# Substitutions in a minibinder against a Bacillus MpsC domain protein

The target was the Na+-translocating membrane potential-generating system MpsC domain-containing protein from Bacillus sp. SJS.

Target sequence: MLFFYRGDRMSKGEMEDIISRLITKWEKEYLGRGPLQVKTSILDHAVLVVLKGVLTPAEQKISETESGLLSVKKIRAELVESGADELKQIVSSATGMEIMSFHTDISTRTGERVMVFLMG

Starting binder, the first baseline: SEPDERQLRALKMLAELVAEELGKGDPNAREKLEMVIEQLESLKEKVAGDPELRKRVEEVIEWIKKQIQ

Folding the sequences together gives this model.
């Protein structure tokens, strides 16, 4: 377990920063652009990640109607689903935690994405 | 296997990020890269039955050692 946040080699805050930077790197490499901000909080049974600035201006404008909002959410869900196993491995490798499930959604009104990595 | 390949890719991403910090003079980056090597050595043993993947793991380990030199 390479980066234990519970005092072996790295503080919790340093681990949270590492995870944020890894997810930013993944988004740039996998999606072609990174978010404006990423904040990670490590909890007892979960890792919570909040990403800001994930929508393009075009997506924000399309999301102003209900049908457009559903379309943007559907496309974003498909992108996340294609990368979910890799995201879980990234968090697992960095923390040493076994990640059992991954949940995510996007707020088209705020341009924020939430990622939740749950331990079993 | 696919889970082992994902683990290798994740560890390589982590190594690349820490190697950038080494180049910026982070005093802890060398130790972090050595910790990534430890994980990769463990992965190498785990994939002993897959010569192609084992070779890829060894290549990442060697790349990291060159960054530390």
């Amino acid at each position: 377990m390479l980066f234990f946040y519970r005092g072996d080699r790295m503080s919790k805050g340093e681990m949270e920063d590492i995870i944020s930077r890894l997810i930013t790197k993944w988004e740039k490499e996998y999606l072609g652009r990174g978010p404006l901000q990423v904040k990670t909080s490590i909890l007892d049974h979960a890792v919570l990640v909040v990403l800001k600035g994930v929508l393009t201006p075009a997506e924000q404008k399309i999301s102003e109607t209900e049908s457009g909002l559903l379309s943007v959410k559907k496309i974003r869900a498909e992108l996340v689903e294609s990368g979910a196993d890799e995201l879980k491995q990234i968090v697992s490798s960095a923390t040493g935690m076994e990640i059992m499930s991954f949940h995510t959604d996007i707020s088209t009104r705020t341009g924020e994405r939430v990622m939740v990595f749950l331990m079993g | 296997s696919e889970p082992d390949e994902r683990q290798l890719r994740a560890l390589k991403m982590l190594a690349e990020l820490v190697a950038e910090e080494l180049g910026k003079g982070d005093p802890n980056a060398r130790e972090k890269l050595e910790m990534v090597i430890e994980q990769l050595e463990s992965l190498k043993e785990k994939v002993a039955g897959d010569p192609e993947l084992r070779k890829r793991v060894e290549e990442v380990i060697e790349w990291i050692k060159k960054q530390i030199q």

All structures and effects on binding here are a prediction model's presumably reasonable guesses, not measurements.

## M13->F and E21->P

Binder M13 lay against target K25, W26 and I90, while binder E21 formed a salt bridge with target R21. With these substitutions, the predicted interaction was undermined. No reliable pose emerged. Proline may have disrupted the first helix, or the rigid phenyl ring may have fitted poorly.

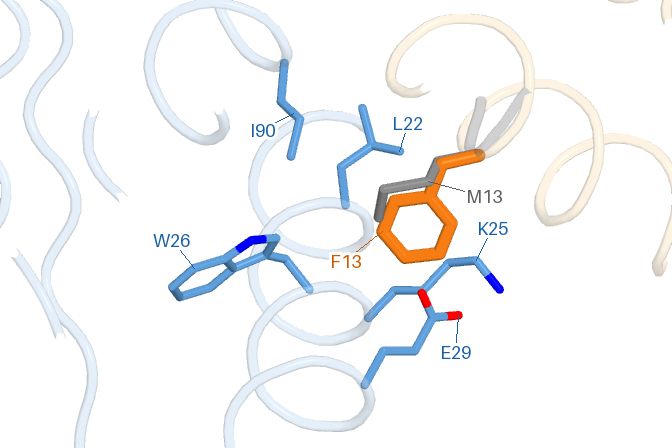
M13->F, laid onto the baseline pose, with the old side chain gray, the new one orange and target L22, K25, W26, E29 and I90 blue. Only one of the repeated predictions is pictured each time, with dashes for its possible hydrogen bonds; the text goes by what most predictions agree on, which may be fewer bonds.

## R6->E and L11->Y

Binder R6 rested on target D85 and Q89, and binder L11 grazed target S93. Once the binder acquired both substitutions, the complex was expected to be less stable. Its geometry became uncertain, perhaps because glutamate faced an acidic patch, although tyrosine's bulk could also have mattered.

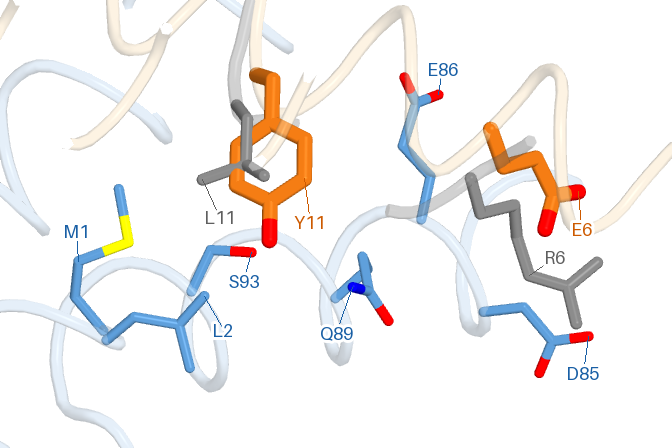
R6->E and L11->Y with target D85, E86, Q89 and S93.

## L17->V and E31->A

Binder L17 contacted target R21 and L22, whereas binder E31 had no steady partner. In the prediction, this variant looked like a large improvement, and it became the baseline. V17 kept leucine's partners, A31 brushed target R9, and binder L14 traded target F3 for A94. A smaller residue at 17 may have let the helix settle, but neither substitution was tested alone.

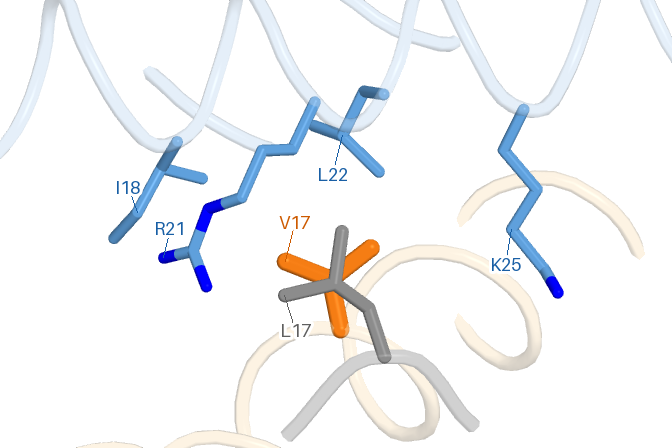
L17->V with target I18, R21, L22 and K25.

## R6->K

Binder R6 now stretched across target D85, E86 and Q89. The R6->K variant was predicted to bind far worse. Lysine formed a salt bridge with D85 but missed E86 and Q89, and binder L14 left target A94. Positive charge alone apparently could not replace arginine's reach and broad guanidinium group.

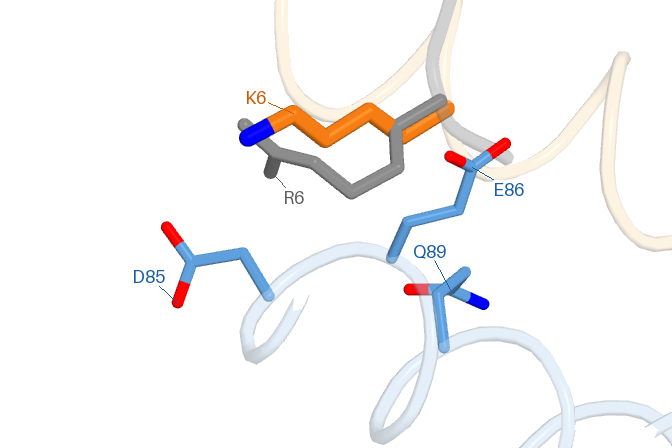
R6->K with target D85, E86 and Q89.

## Q7->F and Q39->E

Binder Q7 leaned on target Q89, and binder Q39 just reached target S93. The variant probably bound much less strongly, as modelled. The binder adopted another pose, with F7 on target S41 and E39 on target L43. Either substitution could have prompted the move.

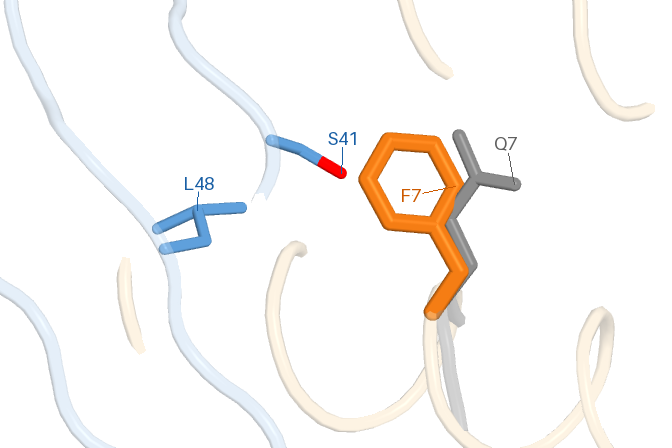
Q7->F with target S41 and L48, the old binder laid onto the new pose.

## V17->M

Binder V17 sat against target R21 and L22. Due to V17->M, the computed interaction was severely undermined. The binder could no longer be placed with confidence. Together with the earlier leucine result, this suggested a site with room for only a compact side chain.

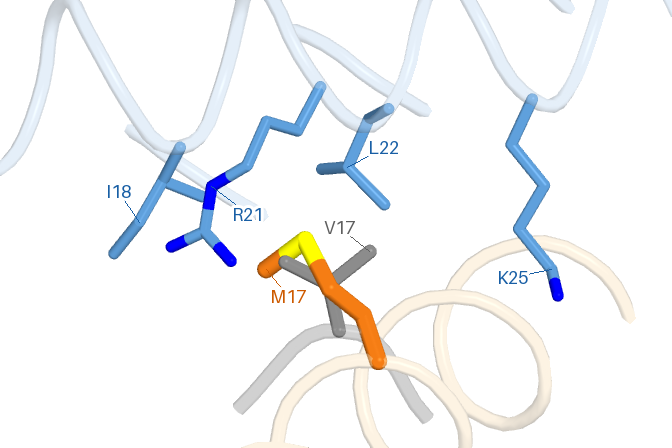
V17->M with target I18, R21, L22 and K25.

## E21->M

Binder E21 paired with target R21 but also lay near the like charge of target D17. With methionine there, the complex was expected to be more stable, and the substitution was carried forward. M21 packed against target I18. Hydrophobic contact and relief from repulsion plausibly outweighed the lost salt bridge.

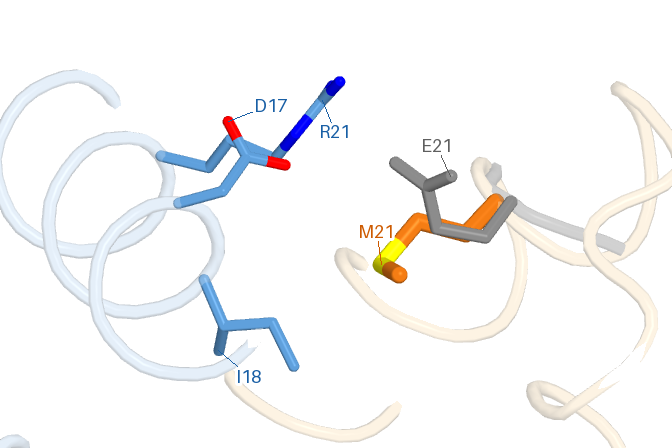
E21->M with target D17, I18 and R21.

## R6->F and E16->K

Binder R6 covered target D85, E86 and Q89, while binder E16 formed a salt bridge with target K25, near target E29. The modelled variant looked like a long step backward. It had no dependable pose. Both substitutions removed a complementary charge, so either could have been responsible.

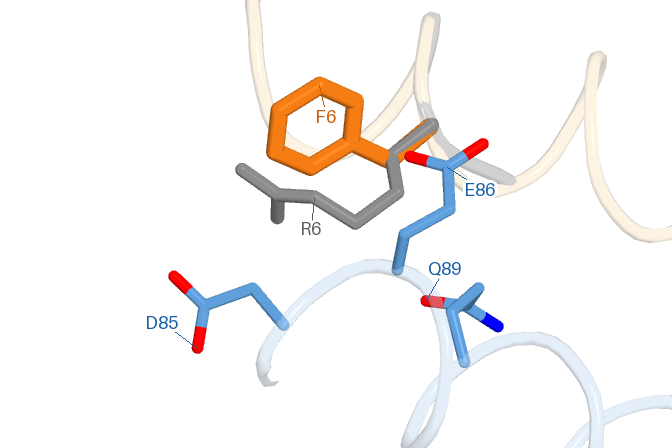
R6->F, laid onto the baseline pose, with target D85, E86 and Q89.

## K32->G

Binder K32, on the second helix, lay along target M10 and I18 and paired with target E14. The K32->G variant was computed to bind far worse. The binder relocated, leaving G32 in glancing contact with target A58, K61 and I62. Glycine presumably removed an anchor and may also have loosened the helix.

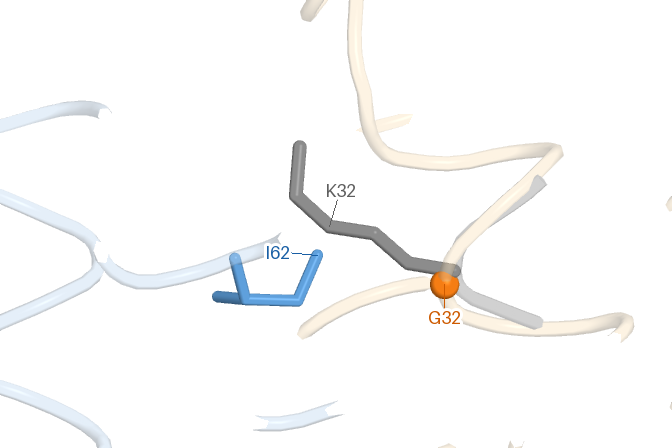
K32->G with target I62, the old binder laid onto the new pose.

## A10->V and A31->K

Binder A10 nestled against target Q89 and I90, while binder A31 made no lasting contact. By prediction, the variant probably bound much less strongly. V10 kept alanine's partners and K31 found none, but binder M13 lost target L22 and binder L14 lost target A94. Valine may have propped the helix away, though an effect of lysine could not be excluded.

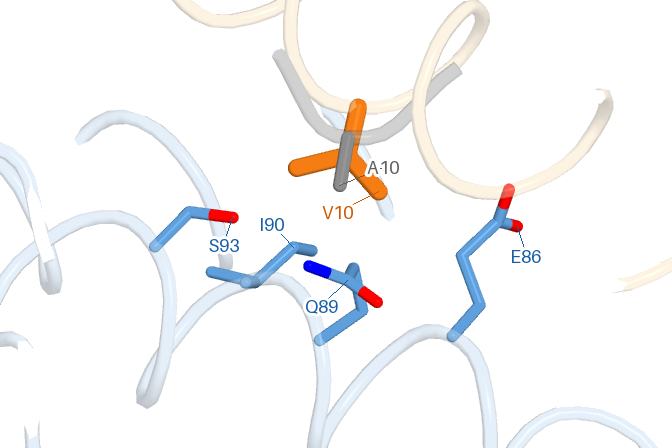
A10->V with target E86, Q89, I90 and S93.

## E20->Q and K32->D

Binder E20 only skimmed target K25, whereas binder K32 engaged target M10, E14 and I18. These substitutions greatly undermined the predicted interaction. No clear pose remained. Aspartate would lack lysine's reach and repel target E14, a likely cause, although E20->Q was not tested separately.

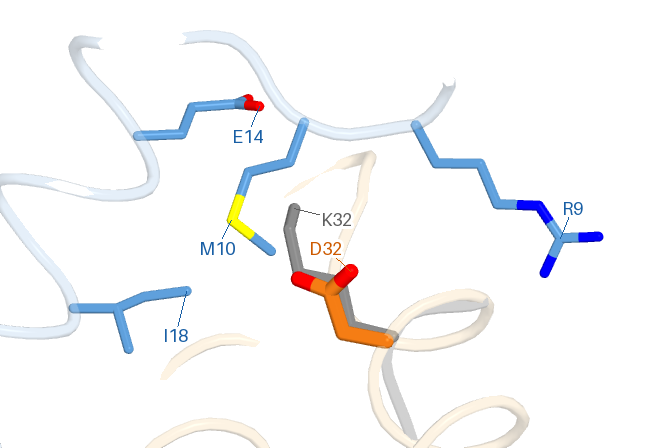
K32->D, laid onto the baseline pose, with target R9, M10, E14 and I18.

## K32->V

Binder K32 offered its hydrocarbon stem to target M10 and I18 and its charge to target E14. With valine in its place, the complex was expected to be far less stable. The binder's position was unresolved, suggesting that a short hydrophobic group could not do lysine's combined job.

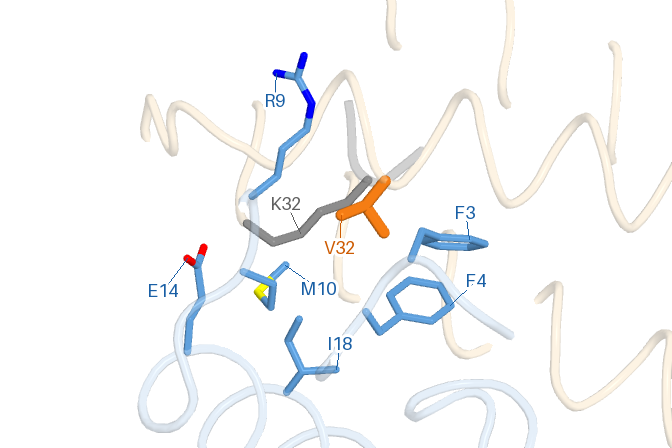
K32->V with target M10, E14 and I18.

## Q7->E and K24->E

Binder Q7 touched target Q89, and binder K24 stood near the like charge of target R21. The computed variant looked like an improvement and became the baseline. E7 stayed on Q89, E24 formed a salt bridge with R21, and binder E20 gained one with target K25. Turning repulsion into attraction at 24 was a plausible explanation, but E7 may have contributed.

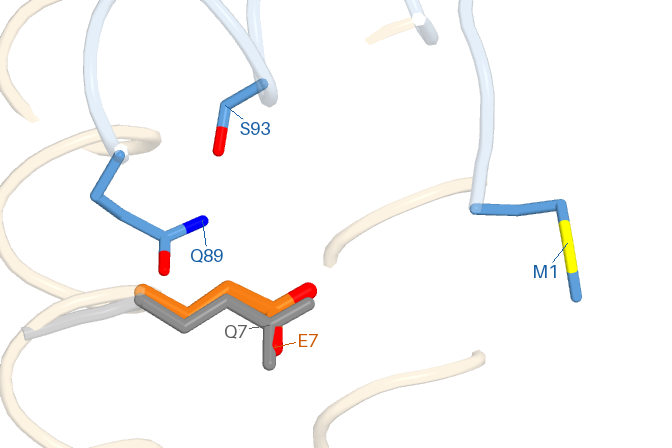
Q7->E with target M1, Q89 and S93.

## M35->W and S42->M

Neither binder M35 nor binder S42 consistently touched the target. The variant was predicted to bind about as well and was not kept. W35 reached target Y5, while M42 remained unengaged. Added contact near the target's N terminus brought no evident benefit.

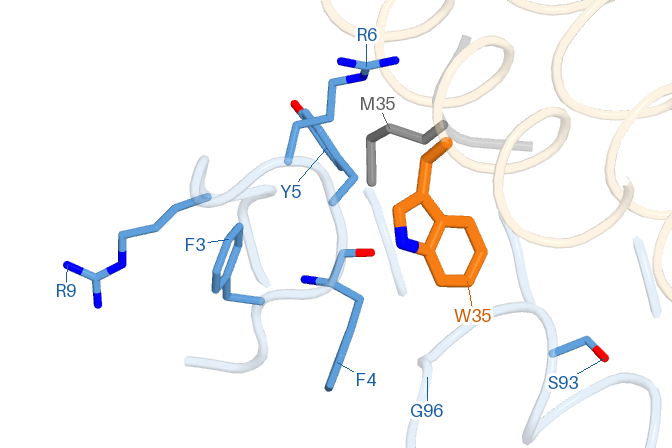
M35->W with target F3, F4, Y5 and R6.

## L14->I

Binder L14 lay against target L22 and A94. As modelled, the L14->I variant probably bound about as strongly, and leucine was retained. I14 preserved those contacts and added target S93, suggesting that the site accepted either hydrophobic isomer.

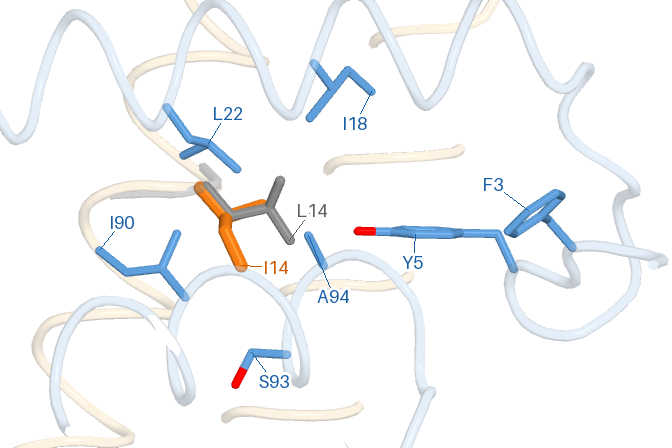
L14->I with target L22, I90, S93 and A94.

## A10->M and M35->F

Binder A10 fitted against target Q89 and I90, and binder M35 had no regular partner. Due to these substitutions, the modelled interaction was undermined. Binder M10 kept alanine's contacts and F35 met target F4 and R6, but the pose shifted. Binder R6 lost target D85 and E86, and binder L14 exchanged target L22 for F4. Crowding at 10 or a competing aromatic contact at 35 could have caused the shift.

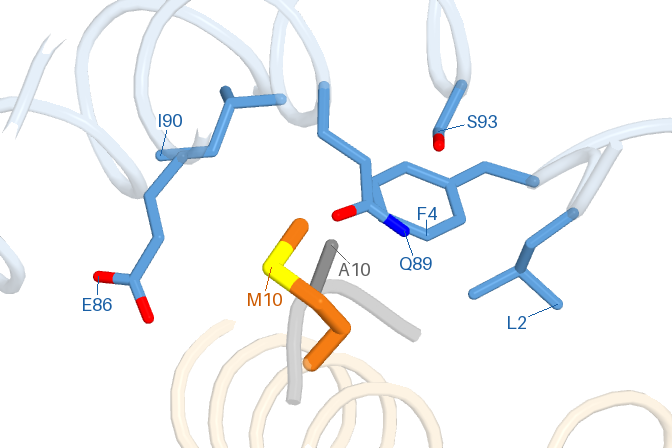
A10->M with target F4, E86, Q89 and I90.

## E20->D

Binder E20 formed a salt bridge with target K25. With aspartate there, the complex was expected to be about as stable as before, and the baseline stood. The shorter D20 had no steady contact. The bridge seemed dispensable, perhaps because binder E16 also paired with K25.

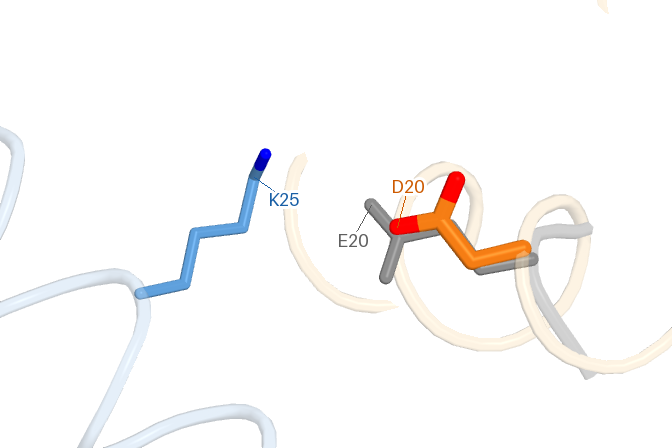
E20->D with target K25.

## M13->V

Binder M13 reached among target L22, K25, W26 and I90. In the prediction, M13->V looked like a step backward. V13 touched only L22, probably because it was too short to reach the others.

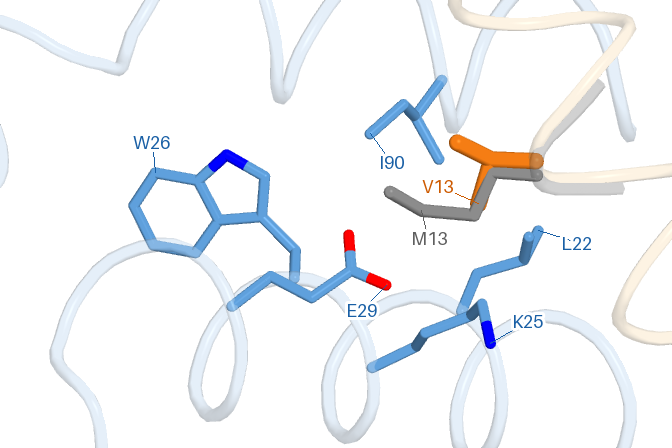
M13->V with target L22, K25, W26, E29 and I90.

## The final design

The best design carried L17->V, E31->A, E21->M, Q7->E and K24->E. It was predicted to bind far better than the starting binder, with a confidently modelled interface.

Final sequence: SEPDERELRALKMLAEVVAEMLGEGDPNARAKLEMVIEQLESLKEKVAGDPELRKRVEEVIEWIKKQIQ

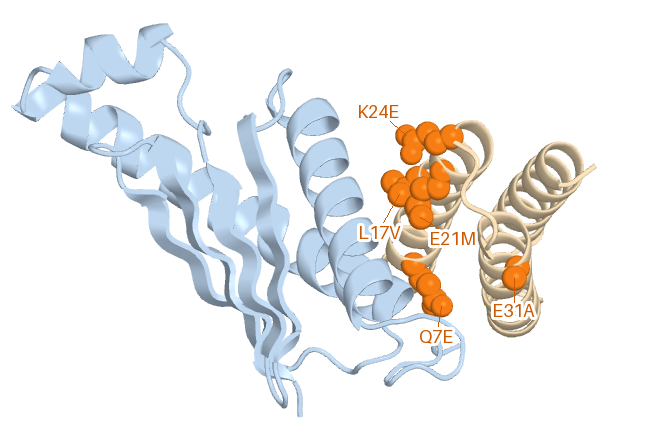
The whole final complex, with the target pale blue, the binder pale orange and side chains that differ from the start as orange spheres.

## What the predictions favored

The binder's first helix carried most of the interface, lying across the target helices bearing E14 to E29 and D85 to A94. At its center, the predictions favored side chains matched to the available space: small alanine at 10, long and flexible methionine at 13, leucine or isoleucine at 14, and compact valine at 17. Methionine at 21 extended this hydrophobic strip to target I18.

Around the strip, they favored complementary charges with enough reach. Binder R6 covered target D85, E86 and Q89, while binder K32 tied the second helix to target M10, E14 and I18. Every replacement tried at either position fared worse. Acidic binder residues at 16 and 24 suited target K25 and R21, although neither position was varied alone, and position 20 accepted either acid.

The predictions argued against shortening binder residue 13, lengthening 17 or placing like charges opposite target D17 and R21. Less certainly, because the evidence came from paired substitutions, they disfavored bulk at 10 and proline within the first helix, and gave no reward for aromatic residues at 35 reaching toward the target's N terminus.